Biochemist: Our target is a Rap1a immunity protein domain-containing protein from a Burkholderiaceae bacterium, and the binder is an 89-residue minibinder.

Target: MKKLTILALALACGSAFANPAGHRCMELGLYAQAAAWNRNSGNTPHIAYAALRGVPIGDYGPMDDPALKSLINEVYFSHALERTTPPQVFDAYFGVCTGRIKPMMPLK

Starting design: MKILEALLELLLAKEIEREELEEGNIKIYIRRGKLDEDDDDEFYWVEVEVETPKGPVMLAAPVSLDMSDEEIREVVEEFEERIKEILNQ

Co-folded model of the target and the binder:
């Protein structure tokens, strides 16, 4: 019964004190790392998308579909990310999210 | 710019898998991608690096193979405008 007690406590804490801004960047980095792991494992972008769609990695719920597709396409096809390890991809996305690293600029 | 004319020709022709272009302070990387082998949503990932005195500035956009020639010209024009803004700073 210890597992049920721990689960109930986690649900109560999650609803009352969830979602500091730093956790959002961590979860983004984790999605990017998972995409890079799929890429480096030889999985197609479709397999990575199917594995991650609708799957929450943490407290912010699952990544929305358009954002997930864009992330996977960037991880798989960006020249800047082509020779990166999954931890390096995590660091890149976390660094951009927290403002430590300058992002690629989108077109207007 | 001759590099952007070359980019436009490559995107309109839709024949390459990947290519690099370089002119002065500008490098352009082009790579064909698709979500699945059977997916009709094939695209070019276009990345532009502009070297400036304050360091490199990166631009990127996907260009769907389903875009019309006019839509592709608009994307290349947007790259040109952004590059000119970066170089004039």
């Amino acid at each position: 019964m210890k597992k049920l007690t721990i689960l109930a406590l986690a649900l109560a804490c999650g609803s009352a004190f969830a979602n500091p801004a730093g956790h959002r960047c961590m979860e983004l980095g984790l999605y990017a790392q998972a995409a890079a792991w799929n890429r480096n494992s030889g999985n197609t972008p479709h397999i990575a998308y199917a594995a991650l769609r609708g799957v929450p990695i943490g407290d912010y719920g699952p990544m929305d579909d358009p954002a997930l597709k864009s992330l996977i396409n960037e991880v798989y096809f960006s020249h800047a990310l082509e020779r990166t390890t999954p931890p390096q991809v995590f660091d890149a996305y976390f660094g951009v999210c927290t403002g430590r690293i300058k992002p690629m600029m989108p077109l207007k | 710019m001759k590099i952007l004319e070359a980019l436009l020709e490559l995107l309109l022709a839709k024949e390459i898998e990947r290519e690099e272009l370089e002119e002065g302070n500008i490098k352009i990387y082009i790579r064909r991608g698709k979500l699945d082998e059977d997916d009709d949503d094939e695209f070019y990932w276009v990345e532009v690096e502009v070297e400036t005195p304050k360091g490199p500035v990166m631009l990127a956009a996907p260009v769907s193979l389903d875009m019309s020639d006019e839509e592709i010209r608009e994307v290349v024009e947007e790259f040109e405008e952004r590059i000119k803004e970066i170089l004039n700073q």

How does this design sit on the target?

Structural biologist: Every structure and binding effect we discuss is computed, not measured. The binder's sheet meets a helical region of the target. Binder Phe43 and Trp45 lie against target Phe77, binder Glu47 hydrogen-bonds around target Ser78, and binder Arg18 and Arg31 form salt bridges with target Glu82. The binder's fourth strand pairs with the backbone of Met105 in the target's tail, while its second helix covers target Leu107. This design is the current lead.

Biochemist: What would you expect from Phe43→Val in the binder?

Structural biologist: Expect much weaker binding. Phe43, on the third strand, rests against target Asn73 and Phe77, and with valine no reliable complex emerges. The short, branched side chain probably cannot span the surface the ring covers.

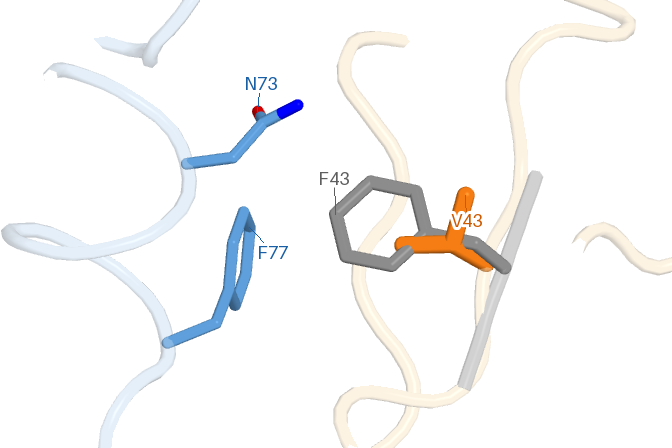
Phe43→Val overlaid on the earlier pose near target Asn73 and Phe77, with the old side chain gray, the new one orange and target residues blue. Each close-up shows one of several predicted models, with close polar atoms joined by dashes; a bond that most other predictions lack is treated as absent in the text.

Biochemist: What's the binding outcome of Glu47→Ala?

Structural biologist: A large predicted reduction. From the third strand, Glu47 hydrogen-bonds to target Ser78 and the backbone of His79 and Ala80, and touches Met104. Alanine's methyl group can make none of those hydrogen bonds, which may be why the mutant has no dependable pose.

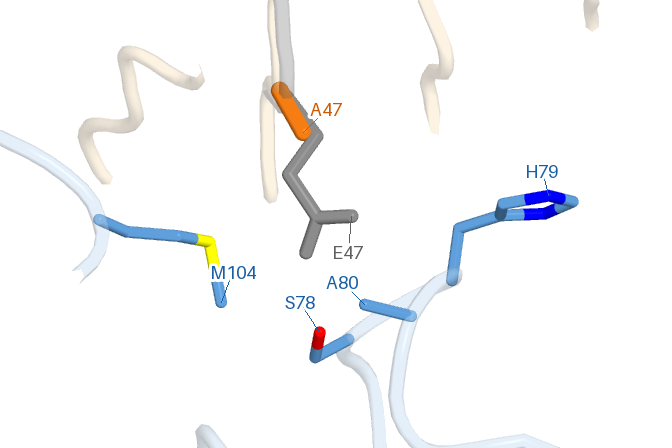
Glu47→Ala overlaid near target Ser78, His79, Ala80 and Met104.

Biochemist: Does Tyr29→Gln + Lys34→Leu + Arg82→Gln enhance affinity over the current lead?

Structural biologist: No, predicted affinity is greatly diminished, and the binder's placement becomes uncertain. In the lead, Tyr29 on the second strand leans on target His79, Arg82 on the second helix lies against target Leu107, and loop residue Lys34 only grazes the target. Lost packing could matter, but no single replacement can be blamed.

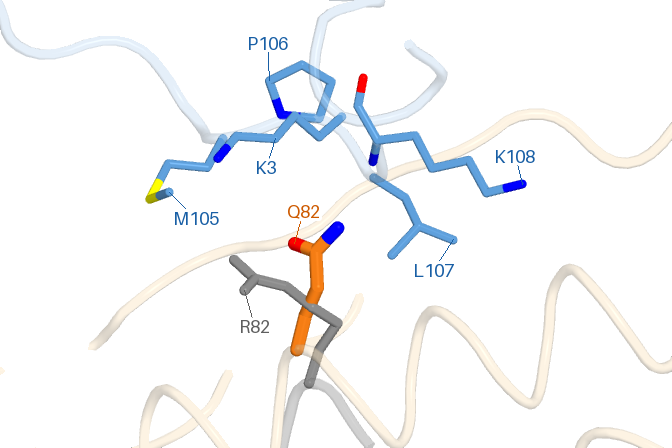
Arg82→Gln with target Met105, Pro106, Leu107 and Lys108.

Biochemist: What should happen with Arg18→Leu + Glu47→Ala + Val57→Ile?

Structural biologist: Expect far weaker binding, with no convincing docked arrangement. Leucine cannot keep the first strand's salt bridge to target Glu82, while Val57, on the fourth strand, has little contact to lose. Glu47→Ala is already very damaging alone, so we learn little about the other two.

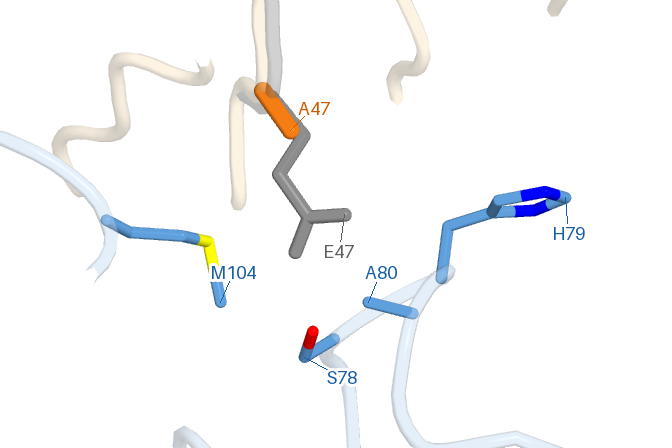
Glu47→Ala from this mutant, overlaid beside target Ser78, His79, Ala80 and Met104.

Biochemist: What's the outcome of Arg18→Asn + Leu35→Val + Glu47→Asp?

Structural biologist: A steep reduction in computed binding, leaving the pose unresolved. Arg18 loses its charge, and loop residue Leu35, which nestles against target Pro45 and Tyr49, gets shorter. Aspartate keeps Glu47's charge but may not reach its hydrogen-bond partners. These effects cannot be separated here.

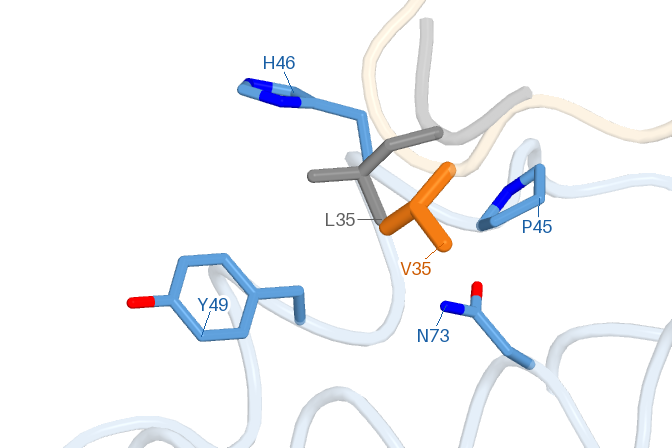
Leu35→Val overlaid near target Pro45, His46, Tyr49 and Asn73.

Biochemist: Does Glu78→Phe bind more tightly than the current lead?

Structural biologist: No, it is predicted to bind far more weakly. Binder Glu78, on the second helix, merely brushes target Leu107, yet the mutant cannot be placed reliably. The contacts don't explain so large an effect.

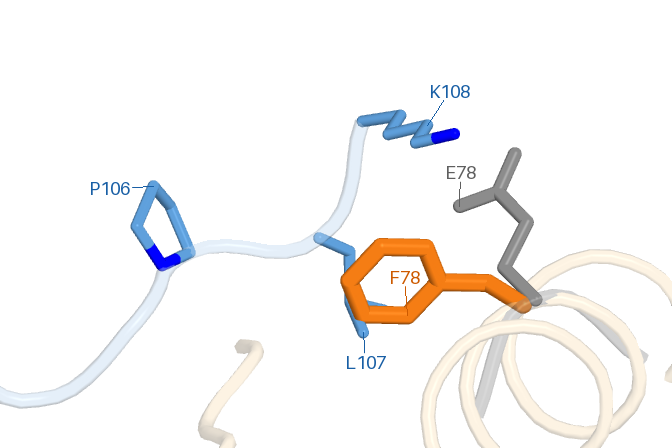
Glu78→Phe overlaid near target Pro106, Leu107 and Lys108.

Biochemist: What would you expect from Leu35→Val + Glu47→Leu + Phe79→Met?

Structural biologist: Expect much weaker binding, with no trustworthy complex. Leucine offers bulk at binder position 47 but no side-chain hydrogen bonds, a plausible cause. However, the mutant also shortens Leu35 and removes the Phe79 ring that the second helix sets against target Leu107, so the blame may be shared.

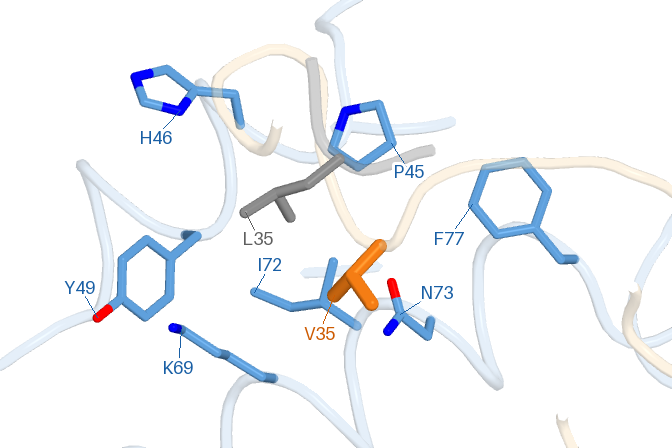
Leu35→Val overlaid among target Pro45, His46, Tyr49, Lys69 and Ile72.

Biochemist: What does Arg32→Gln do to binding?

Structural biologist: The prediction is a reduction. At this second-strand position, arginine and glutamine both just skim target Phe77. The lost positive charge might matter, but the contacts reveal no cause.

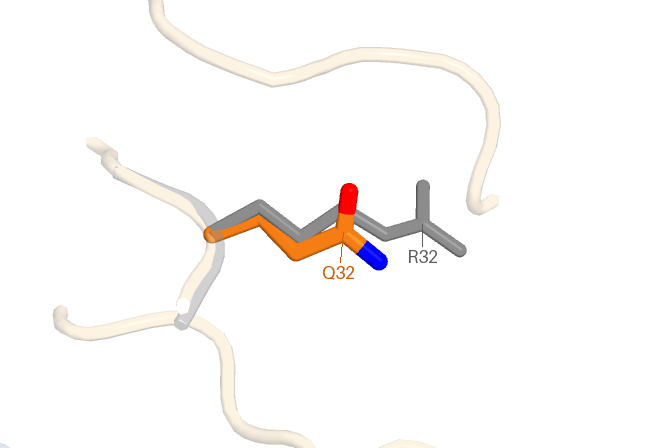
Arg32→Gln, with the old binder laid onto the new pose and no target residue near enough to draw.

Biochemist: Does Leu35→Ser show enhanced affinity?

Structural biologist: No, modelled affinity is sharply diminished, and no clear pose remains. Leu35 fits against target Pro45 and Tyr49, while its backbone hydrogen-bonds to that of target His46. Serine could in principle keep the backbone bond, so the hydrophobic side chain seems to be what this patch needs.

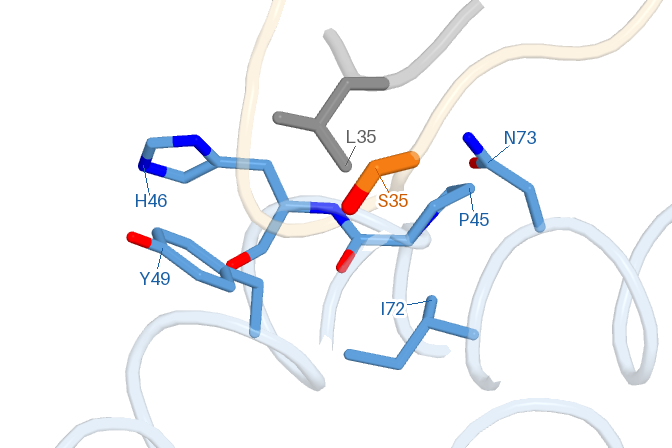
Leu35→Ser overlaid near target Pro45, His46, Tyr49, Ile72 and Asn73.

Biochemist: What would you expect from Lys34→Ser?

Structural biologist: Expect stronger binding, probably, and this becomes the current lead. Lysine lightly touches target Pro45 and Phe77, and serine does likewise while also brushing Asn73. Elsewhere, binder Arg82 gains a hydrogen bond to the backbone of target Pro106. Perhaps a smaller loop residue lets the whole binder settle differently.

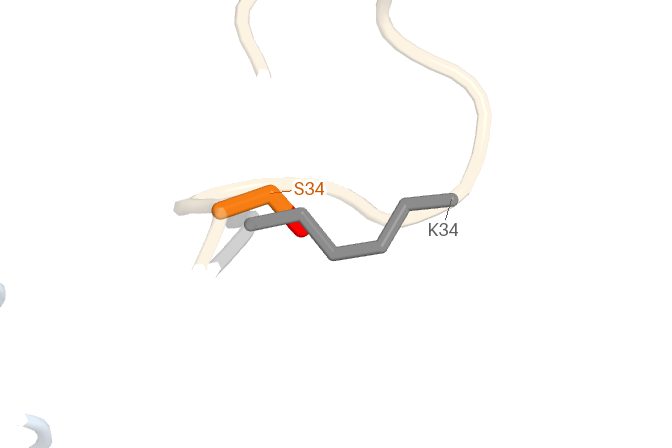
Lys34→Ser, with no target residue close enough to show.

Biochemist: With Ser34 in place, what's the outcome of Glu15→Asn + Met58→Phe + Ala60→Gly?

Structural biologist: No meaningful predicted shift, so the lead stays. Loop position 15 has no lasting target contact either way. On the fourth strand, Phe58 keeps methionine's packing against target Met104 and backbone bond to Met105, and adds target Leu7. Gly60 trades alanine's packing on Met104 for glancing contacts. Gains and losses may cancel.

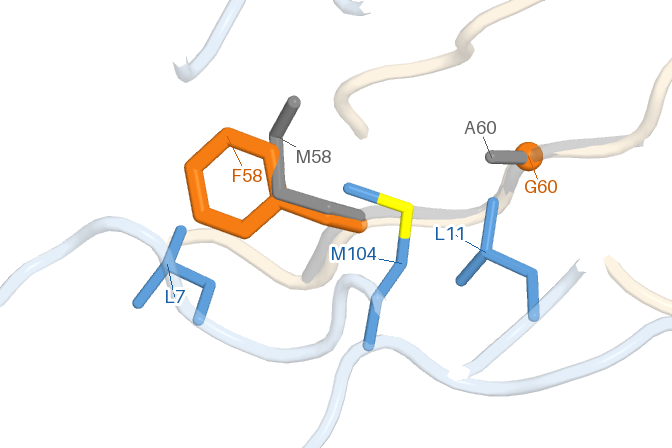
Met58→Phe + Ala60→Gly near target Leu7, Leu11 and Met104, with the old binder laid onto the new pose.

Biochemist: Does Trp45→Met improve affinity over the current lead?

Structural biologist: No, computed affinity falls a long way, and the pose becomes unreliable. Trp45, on the third strand, spreads across target Glu74, Phe77 and Ser78. With the neighbors it has in this design, a slimmer, more flexible methionine apparently cannot substitute for the ring.

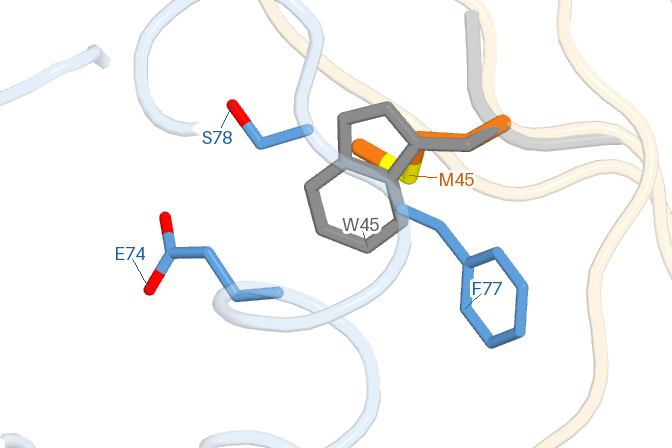
Trp45→Met overlaid near target Glu74, Phe77 and Ser78.

Biochemist: What would you expect from Glu15→Asn alone?

Structural biologist: Expect stronger binding, probably, so Asn15 joins Ser34 in the current lead. Neither glutamate nor asparagine holds a contact with the target. An effect on loop shape or overall charge is possible, but the interface offers no explanation.

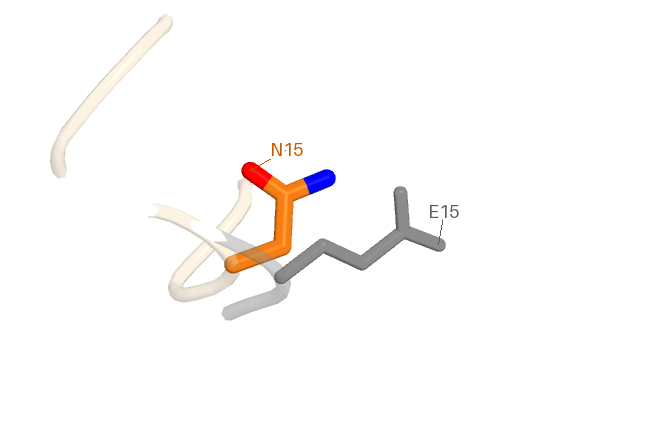
Glu15→Asn, with no target residue within drawing distance.

Biochemist: What's the binding outcome of Arg18→His?

Structural biologist: A predicted reduction. Arginine's salt bridge to target Glu82 disappears, and the shorter, mostly neutral histidine finds no stable partner. Binder Arg31 also loses its bridge to Glu82, and binder Val57 its packing against target Met105, suggesting that Arg18 helps seat more than its own strand.

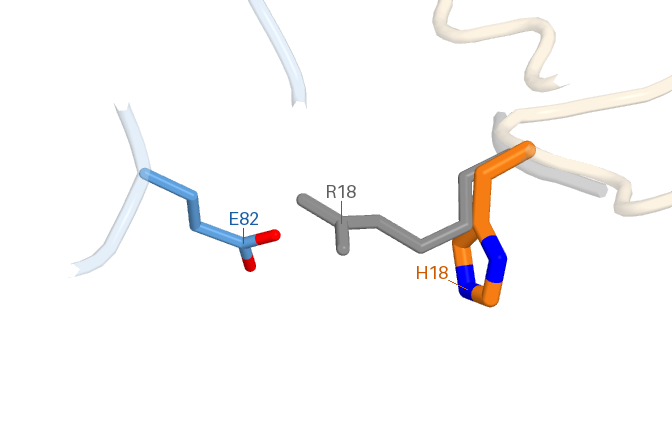
Arg18→His with target Glu82.

Biochemist: Does Trp45→Met + Met58→Phe + Ala60→Gly enhance affinity over the current lead?

Structural biologist: Yes, predicted affinity is enhanced, and all three are carried forward. Met45 keeps target Glu74 and Phe77, gives up tryptophan's contacts with Leu11 and Ser78, and picks up Leu9. Phe58 preserves the contacts with target Met104 and Met105. Gly60 loses alanine's packing on Met104 and backbone bond to Met105, while binder Ile86 now rests against Met105.

The earlier mutant with Asn15, Phe58 and Gly60 differs from this one only in retaining Trp45, and it merely ties an older lead. So methionine appears helpful in this company, though harmful without it. Perhaps the neighboring strands repack together.

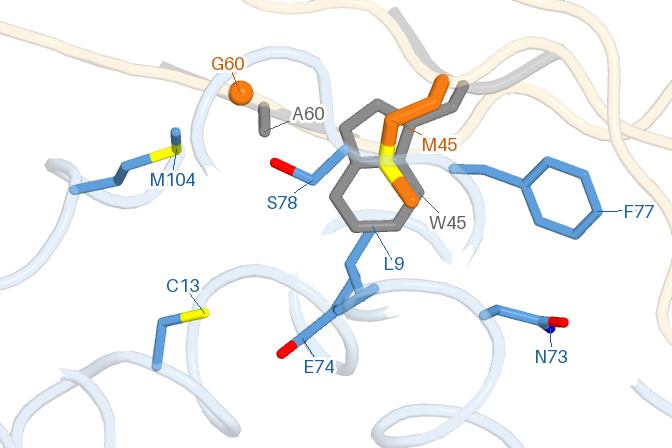
Trp45→Met + Ala60→Gly with target Leu9, Glu74, Phe77, Ser78 and Met104.

Biochemist: What would you expect from Arg31→Tyr?

Structural biologist: Expect far weaker binding. From the second strand, Arg31 hydrogen-bonds to the backbone of target Tyr76, lies along Phe77 and pairs with Glu82. Tyrosine might pack, but it lacks the charge and hydrogen-bonding geometry, which probably explains why no credible complex appears.

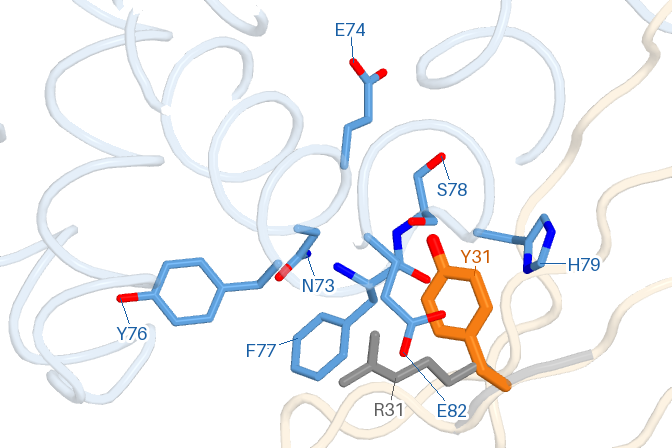
Arg31→Tyr overlaid near target Tyr76, Phe77 and Glu82.

Biochemist: Which design comes out best overall?

Structural biologist: The one carrying Glu15→Asn + Lys34→Ser + Trp45→Met + Met58→Phe + Ala60→Gly. It is predicted to bind far better than the starting design, with a confidently modelled interface.

Final design: MKILEALLELLLAKNIEREELEEGNIKIYIRRGSLDEDDDDEFYMVEVEVETPKGPVFLGAPVSLDMSDEEIREVVEEFEERIKEILNQ

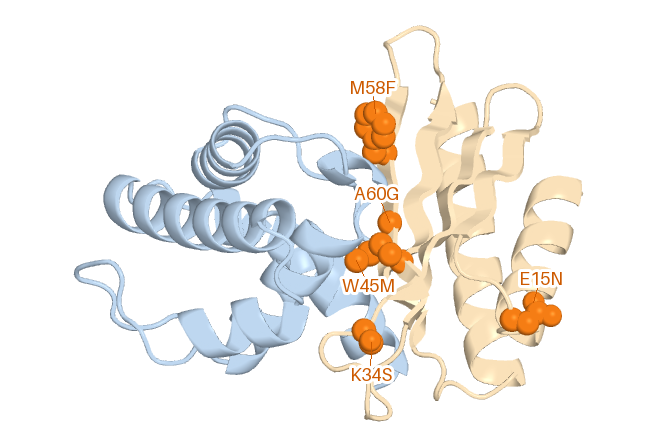
The whole final complex, with the target pale blue, the binder pale orange and side chains that differ from the start as orange spheres.

Biochemist: So what does this target want from a binder?

Structural biologist: The predictions favor long polar side chains as anchors: binder Glu47 to hydrogen-bond with target Ser78 through Ala80, and binder Arg18 and Arg31 to pair with target Glu82. They favor hydrophobic cover nearby, with binder Phe43 against target Asn73 and Phe77, and binder Leu35 against target Pro45, Tyr49, Lys69 and Ile72. The target's tail is held by backbone pairing at binder position 58 and by packing from the fourth strand and second helix.

Away from the main contacts, the binder does better with serine at 34 and asparagine at 15. Methionine at 45 is favored only in the design that also has Asn15, Phe58 and Gly60. The predictions argue against shrinking binder Leu35 or Phe43, removing Glu47's carboxylate, or replacing either bridging arginine. Even lightly contacting binder positions deserve caution, since glutamine at 32 and especially phenylalanine at 78 weaken predicted binding.